The starting design was an antibody Fv modelled against a DUF1292 domain-containing protein from Lactobacillaceae. All structures and binding effects described here were computed, and confirming them would take experiments.

Target: MDPHKMSLPEIIANFRARNVTFTLKDGSKKTIFVEEIENEDDDQPELIFMAAGDDPQDIWISDVVSAVPA

Starting design: VH: QVQLQQPGAELVKPGASVKLSCKASGYKPKIRFIHWVKQRPGHGLEWIGEIDPNYGLINYNEKIQKKATLTADKSSSTAFMQLSSLTSEDSAVYYCARLSFTPSRNVWGAGTTVTVSS VL: DILLTQSPAILSVSPGERVSFSCRASQSVRNRVHWYQQRTNGSPRLLIKYANKLVSGIPSRFSGSGSGTDFTLSINSVESEDIANYYCQQSYGFLMTFGSGTKLEIK

Here is the predicted structure of the unmutated complex.
């Protein structure tokens, strides 16, 4: 799935509160549990997939090529 | 300072319905998911579901019998839960809450005590 | 769904003692366990998130440990204001679940 082609409700419905595997611009893949999704309405500079906090590495939408929910 | 306001008590008859409110105040940025949690005496806490009042997204606990219908009014920042076909098993305190941990946005209302009297 | 078993149901200790609360999950939840305090007639109050991370504003006498299936909340020197029920909660699965609670009493 390409989050850049999705509305915010579609992004939330598909990716929030579950494990998601992201393919990033550098070609790497990263699986995180997406606890929350925030954007400019939450005073973020862009849409962010916020990882659960045990080894968090939040993912900015601008770094994402594609995403696959688990 | 974020607050979730709930009415204190509702007394209802078996078979009736009740609509519980949860008004959010002090929120910046916009409110995201508001969760609903049931607490029966001696039975702990049970997650009912959640609603995003800005986008109308709703998720229910599919492991329990559906009693609840979640709605929201975006303009007043108020979430609602309607409980239908009430029985004594529905007598409980019902909390609304923000249950985010990253970022840490954990806030609970004072709870509404629903008493279903025969 | 993921069952959280809390033991014992009641802990009774003297002021100044160390106390530990146990929470066991029916399957691994990694570190996605959170601990709440609920005083009589109060709402739940988050103490610890992600097994061991103290929430801002919570006294440093509270701590948490564990991962996978076994989790512990500890108070290193119990005070009278700590009289409450304590609940663990998991957020590993979509369906959040809570433990049945442990009541702390002060002798």
């Amino acid at each position: 799935m390409d989050p850049h082609k999705m509305s915010l409700p579609e992004i939330i419905a598909n990716f929030r509160a579950r494990n998601v595997t992201f393919t990033l611009k550098d070609g790497s893949k990263k699986t995180i549990f997406v606890e929350e999704i925030e954007n400019e309405d939450d005073d973020q500079p862009e849409l962010i997939f916020m990882a659960a906090g045990d080894d968090p590495q939040d993912i900015w939408i601008s770094d994402v090529v594609s995403a696959v929910p688990a | 300072q974020v607050q979730l306001q709930q009415p204190g008590a509702e007394l209802v008859k078996p078979g009736a319905s009740v609509k519980l409110s949860c008004k959010a105040s002090g929120y910046k940025p916009k409110i995201r998911f508001i969760h609903w949690v049931k607490q029966r005496p001696g039975h702990g806490l049970e997650w009912i579901g959640e609603i995003d009042p800005n986008y109308g997204l709703i998720n229910y606990n599919e492991k329990i019998q559906k009693k609840a219908t979640l709605t929201a009014d975006k303009s007043s920042s108020t979430a609602f839960m309607q409980l239908s076909s009430l029985t004594s098993e529905d007598s409980a305190v019902y909390y609304c809450a923000r249950l985010s941990f990253t970022p840490s946005r954990n806030v609970w209302g004072a709870g509404t005590t629903v008493t279903v009297s025969s | 769904d993921i069952l959280l078993t809390q033991s014992p149901a009641i802990l009774s200790v003297s002021p100044g003692e160390r106390v530990s609360f146990s929470c066991r999950a029916s399957q691994s939840v990694r570190n996605r366990v959170h601990w709440y305090q609920q005083r009589t007639n109060g709402s739940p109050r988050l103490l610890i998130k992600y097994a061991n991370k103290l929430v801002s504003g919570i006294p440093s006498r509270f701590s948490g440990s564990g991962s996978g299936t076994d989790f512990t909340l500890s108070i290193n020197s119990v005070e009278s204001e700590d009289i409450a029920n304590y609940y663990c909660q998991q957020s590993y699965g979509f369906l959040m679940t809570f433990g049945s609670g442990t009541k702390l009493e002060i002798k």

Binder residues are tagged HC (heavy chain) or LC (light chain) and numbered sequentially along each chain. Untagged residues belong to the target.

The design lay across a largely acidic surface. HC K30, HC R32 and HC R105 formed salt bridges with target D41, D42 and E38, respectively, while HC E50 paired with R16. HC F33, HC Y55 and HC L57 covered a helical patch of L8, P9 and I12. The backbone of the third HC binding loop hydrogen-bonded to the strand residue E35, as did LC Y50. HC P103 rested on M50, and LC R32 on target F33 and A52.

## Round 1

HC F33L/E50Q/P103V with LC Y50F was predicted to make the binder less potent than the starting design. The variant could not be placed reliably, so any explanation is an inference. Glutamine lacks the charge that paired HC E50 with R16, and phenylalanine lacks the hydroxyl that let LC Y50 bond to E35.

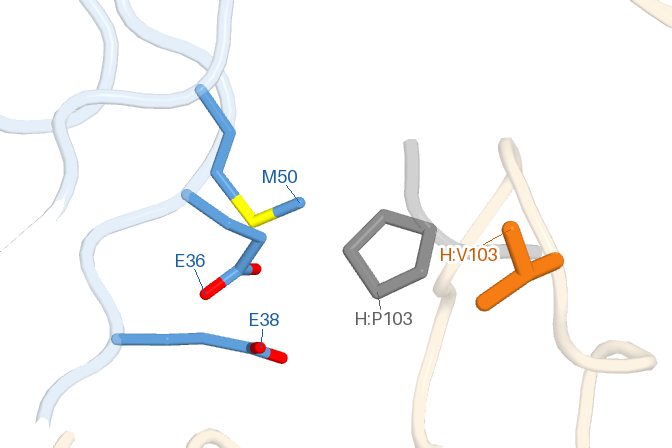
HC P103V laid onto the earlier pose near target E36, E38 and M50, with the old side chain gray, the new one orange and target residues blue. The close-ups each come from a single predicted structure, whose polar contacts are dashed; the discussion ignores those that don't recur across predictions.

## Round 2

With HC P29G/F101L, the binder likely ranked far below the starting design. HC P29 had lain against D42, and HC F101 against E35. No dependable complex emerged, but glycine may have loosened the first HC loop, and leucine may have covered E35 less well than the ring.

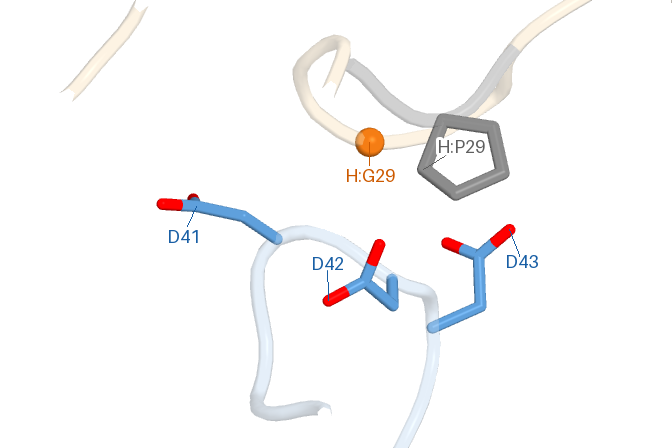
HC P29G beside target D41, D42 and D43.

## Round 3

HC F33L with LC R30K/Y50F/F94T was expected to weaken binding greatly. LC R30 and LC F94 had made little or no contact, whereas HC F33 had covered I12 and R16, and LC Y50 had bonded to E35 and G53. The latter changes, shared with round 1, were plausible causes, although the new binding mode was uncertain.

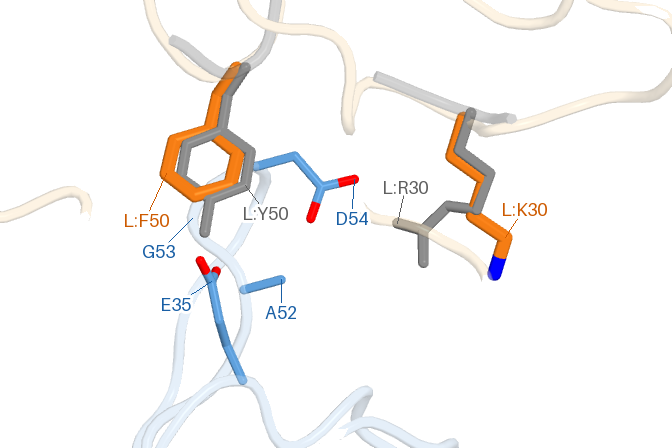
LC Y50F/R30K laid onto the earlier pose, with target E35, A52, G53 and D54.

## Round 4

With HC R32H/Y55R/P103L and LC Y50F applied, predicted binding was sharply reduced. HC R32 had engaged N39 and D42, and mostly neutral histidine would replace its salt bridge poorly. HC Y55R put a charge where a ring had covered nonpolar L8 and P9. The modelled placement was too doubtful to confirm either explanation.

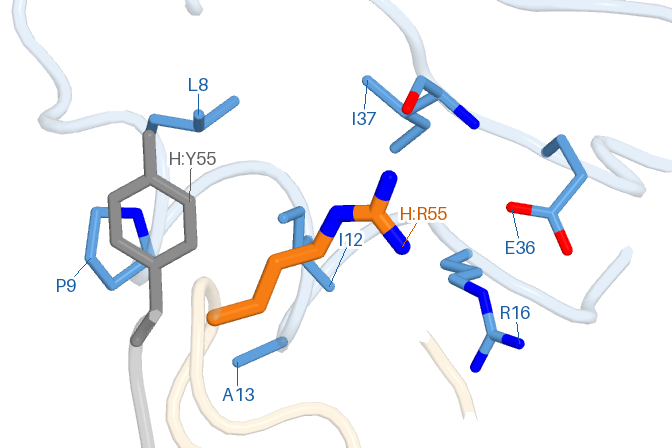
HC Y55R overlaid on the earlier pose, with target residues including L8, P9 and I12.

## Round 5

For HC R32I/E50N/Y55L with LC R30G, computed affinity showed a large decline from the starting design. The changes removed the charges that had paired with D42 and R16, along with the tyrosine that had bonded to D41. Lost polar pairing was a reasonable inference, though the new contacts could not be established.

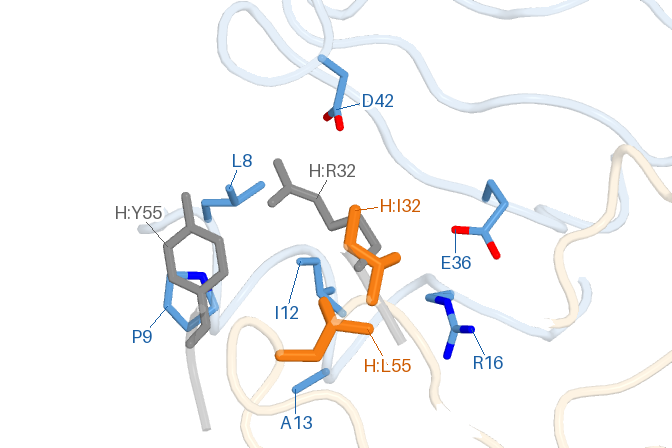
HC Y55L/R32I overlaid on the earlier pose, with target residues including L8, P9 and D42.

## Round 6

HC H35Y/L57S with LC R32K/S91L gave much weaker predicted binding than the starting design. Serine offered less nonpolar surface for I12 than HC L57 had. HC H35 and LC S91 had only grazed target R16 and F33, respectively, and larger replacements may have crowded the interface. Without a trustworthy structure, these possibilities remained open.

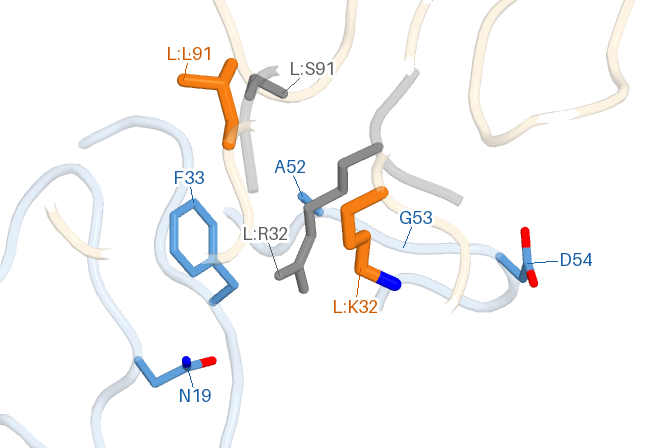
LC R32K/S91L near target N19, F33 and A52.

## Round 7

HC F33W/D52G was modelled as a less potent binder than the starting design. Both positions had faced I12, although HC D52 only skimmed it. Tryptophan may have been too bulky for the space by I12 and R16, or glycine may have made the second HC loop too flexible. The variant's orientation was unresolved.

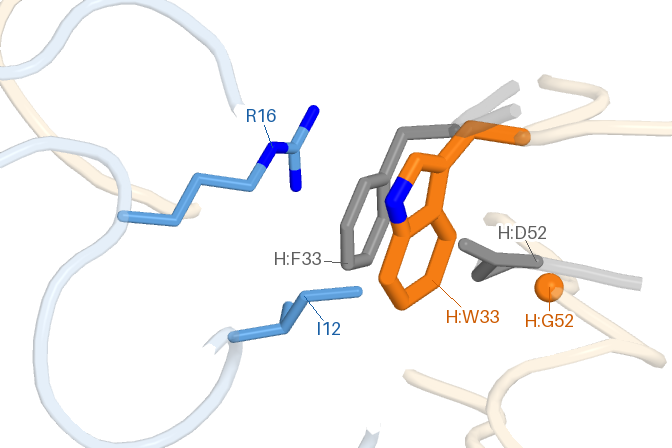
HC F33W/D52G with target I12 and R16.

## Round 8

With HC R32T/F33Y/T102Y/R105K, the predicted ranking fell far below the starting design. Threonine could not keep the salt bridge from HC R32 to D42, and HC T102Y added bulk where the loop backbone met E35. Either might have mattered, but no reliable pose was available to judge them.

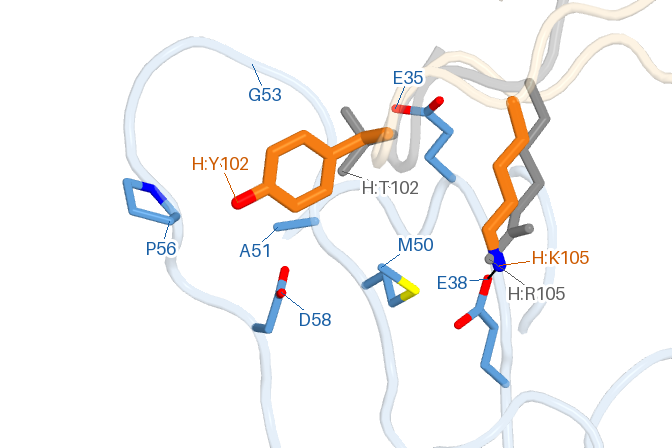
HC T102Y/R105K among target residues including E35, E38 and M50.

## Round 9

HC R105Y with LC Y50H was expected to leave binding about as it was. The salt bridge from HC R105 to E38 disappeared, while HC R98 gained one with E36. LC H50 kept the hydrogen bond to E35 but lost the tyrosine's contacts with A52 and G53. The new charge pair may have offset these losses. The starting design remained the best design so far.

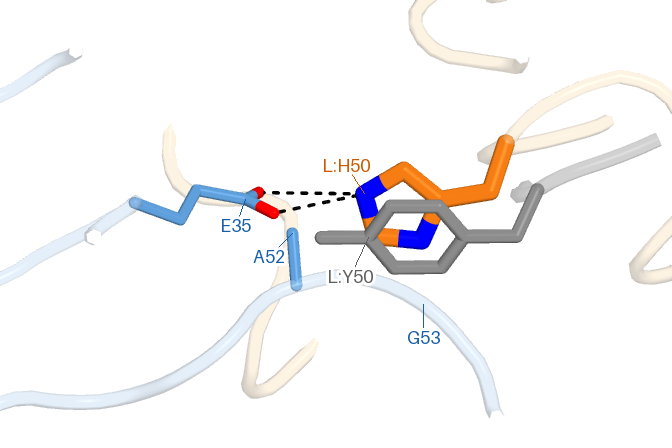
LC Y50H beside target E35, A52 and G53.

## Round 10

With LC R32L/F94I applied, predicted binding was greatly enhanced. LC L32 lay against target F33 and A52, as the arginine had, and LC I94 only brushed A17 and R18. Nearby, LC Y92 gained a hydrogen bond to N19 and contact with target F33.

Leucine plausibly suited this nonpolar patch because it covered the surface without the cost of burying a charge, though neither change was tested alone. Both were carried forward in the new best design so far.

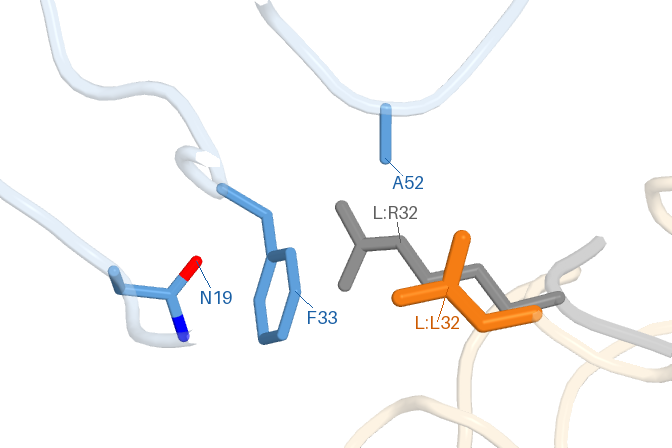
LC R32L with target N19, F33 and A52.

## Round 11

For HC I31N/D52E/T102V with LC Y92S, computed affinity improved on the round 10 design. HC V102 kept the backbone bond to E35 and the contact with A52, gave up threonine's bond to G53, and now reached M50. Valine resembles threonine in shape but is nonpolar, which may have suited these neighbours. HC N31 and HC E52 made no lasting contact.

Elsewhere, HC K30 gained a salt bridge with D43 and HC S100 a hydrogen bond to E36. Against this, LC S92 lost the bond to N19, HC Y55 lost its bond to D41, and LC L32 no longer met A52. No single change could be credited, and all four were carried forward.

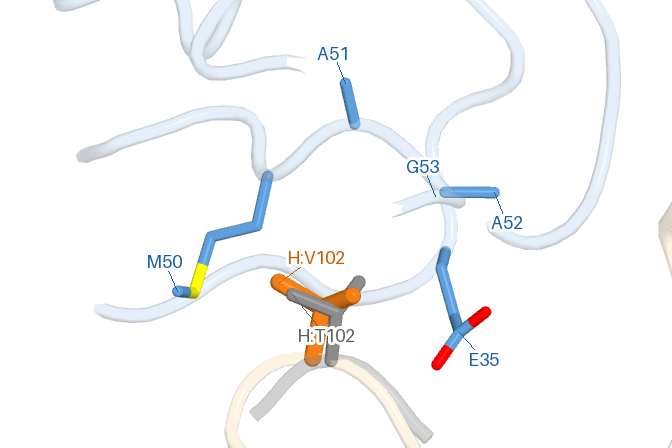
HC T102V near target E35, M50, A52 and G53.

## Round 12

HC K30N/F33A with LC R30L/L32M was predicted to render the binder less potent than the round 11 design. HC N30 lost the lysine's hold on D42 and D43, and HC A33 no longer reached I12 or R16. HC R32 also lost its bond to N39, while LC M32 still covered target F33. New contacts from HC Y27 to D43 and HC K28 to D41 apparently did not compensate.

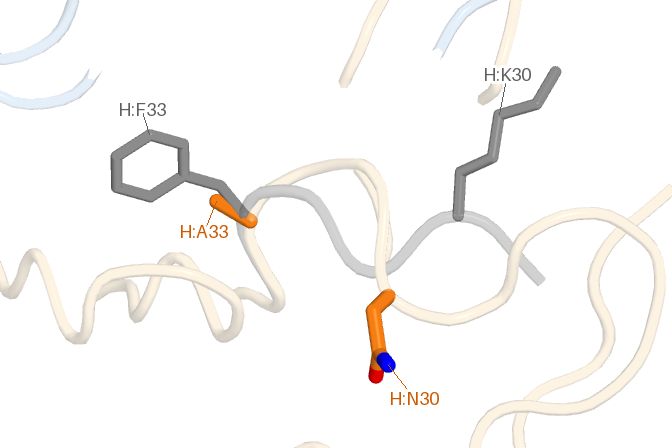
HC K30N/F33A, with the old binder laid onto the new pose and no target residue close enough to draw.

## Round 13

With HC E52Y/L99F, the binder was predicted to rank far below the best design so far. HC Y52 gained contact with I12, while HC F99 stayed clear of the target. However, HC K30 lost its salt bridge to D43 and HC R32 its bond to N39, as HC Y27 and HC K28 met that loop instead. The added bulk may have shifted the heavy chain into a poorer fit.

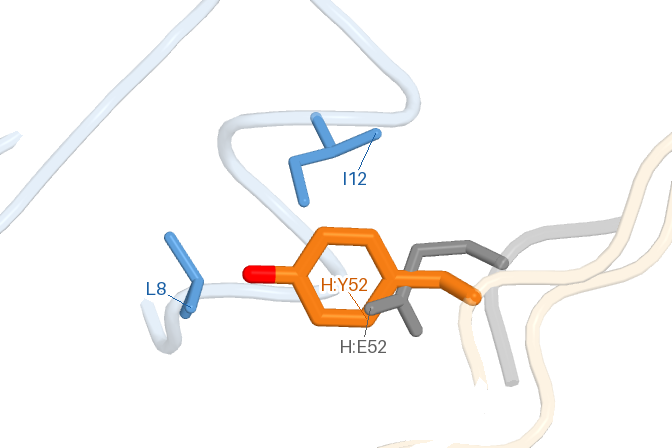
HC E52Y beside target L8 and I12.

## Round 14

HC L99F/P103R was expected to leave binding essentially unchanged. HC R103 exchanged proline's packing against E38 and M50 for a salt bridge with E38, apparently an even trade, and HC F99 just reached E36. Tolerance of HC L99F here pointed to HC E52Y as the likelier problem in round 13, without isolating it. Neither change was kept.

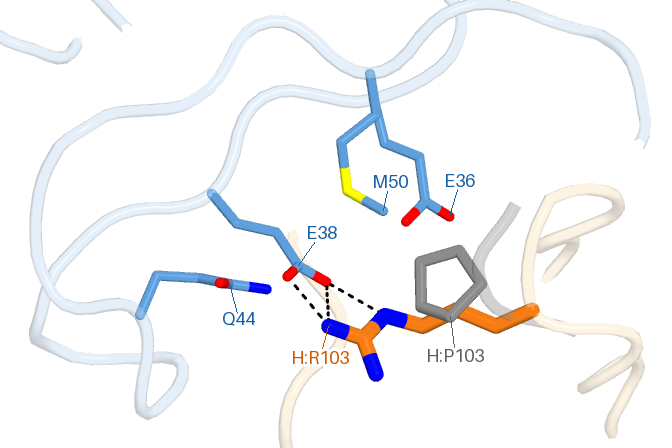
HC P103R with target E36, E38, Q44 and M50.

## Round 15

With HC K30N/N59Y applied, modelled binding was maintained. HC N30 again lost the contacts with D42 and D43, while HC Y59 grazed A13 where the asparagine had grazed R16. The lysine therefore seemed dispensable, which made HC F33A a stronger suspect for round 12. The round 11 design was retained.

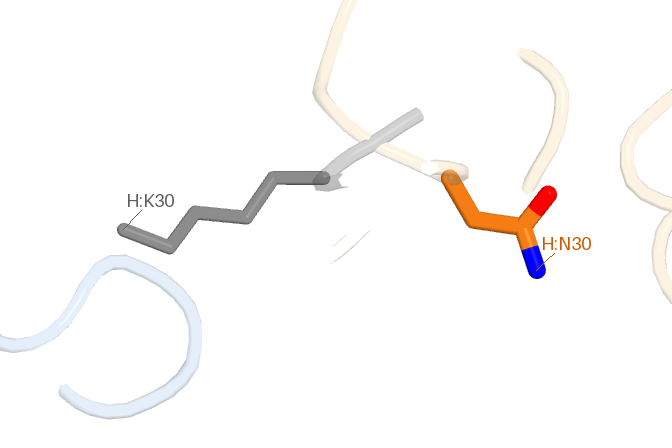
HC K30N, with the old binder overlaid on the new pose and no target residue near enough to show.

## Round 16

For HC R32K/F33M with LC R30K/Y50D, computed affinity declined from the best design so far. HC K32 paired with E38 and D42 but dropped the bond to N39, and HC M33 kept contact with R16 but not I12. LC D50 lost the bonds to E35 and G53 and placed a negative charge near D54. Thinner packing and charge repulsion may both have contributed.

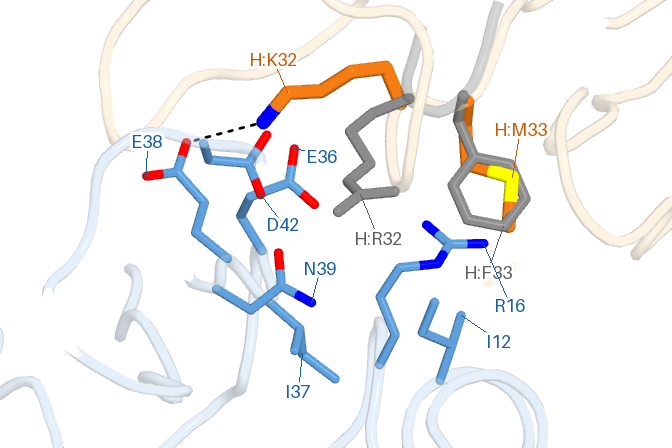
HC R32K/F33M among target residues including I12, R16, E38, N39 and D42.

## Round 17

HC R32H/V102I/R105Y with LC Y50N gave far weaker predicted binding than the best design so far. HC H32 engaged E38 in place of N39 and D42, although HC N31 picked up bonds to those residues. HC I102 lost the backbone bond to E35, and the short LC N50 also failed to bond there. HC Y105, like the arginine, only skimmed E38. Losing the hydrogen bonds to E35 and the salt bridge to D42 plausibly explained the decline.

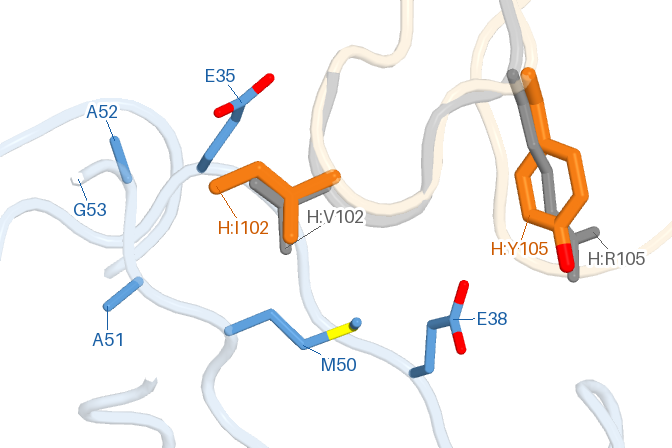
HC V102I/R105Y near target E35, E38, M50 and A52.

## The final design and the target's preferences

The best design overall came from round 11. It carried HC I31N/D52E/T102V and LC R32L/Y92S/F94I, had a confidently modelled interface, and was predicted to bind far better than the start.

Final design: VH: QVQLQQPGAELVKPGASVKLSCKASGYKPKNRFIHWVKQRPGHGLEWIGEIEPNYGLINYNEKIQKKATLTADKSSSTAFMQLSSLTSEDSAVYYCARLSFVPSRNVWGAGTTVTVSS VL: DILLTQSPAILSVSPGERVSFSCRASQSVRNLVHWYQQRTNGSPRLLIKYANKLVSGIPSRFSGSGSGTDFTLSINSVESEDIANYYCQQSSGILMTFGSGTKLEIK

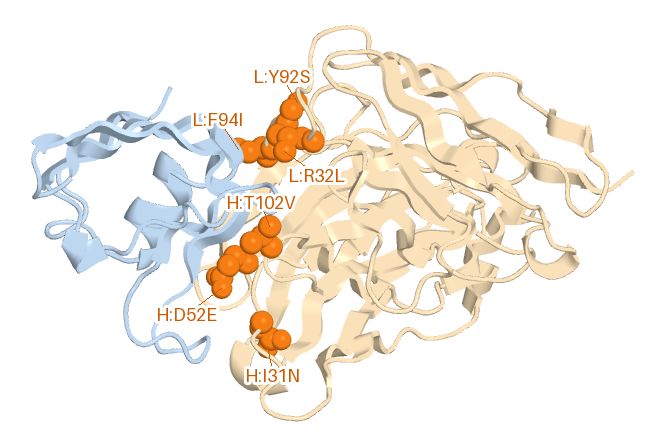
The whole final complex, with the target pale blue, the binder pale orange and side chains that differ from the start as orange spheres.

The predictions favored a binder that combined specific polar anchors with compact nonpolar side chains. The anchors were HC R32 at N39 and D42, HC E50 at R16, and hydrogen bonds to E35 from LC Y50 and the backbone of HC F101 and HC V102. Histidine also reached E35 in place of LC Y50, whereas aspartate and asparagine did not. The favored nonpolar cover was LC L32 on target F33, HC V102 on M50 and A52, and HC F33, HC Y55 and HC L57 over the helix.

Despite the target's acidity, positive charge was not favored everywhere: the salt bridges of HC K30 and HC R105 appeared expendable, and the large predicted gain included replacing LC R32. The predictions argued against replacing HC R32 or HC F33, neutralizing HC E50, giving up the bonds to E35, or putting a bulky ring at HC position 52. Because every round combined changes, these preferences remain inferences.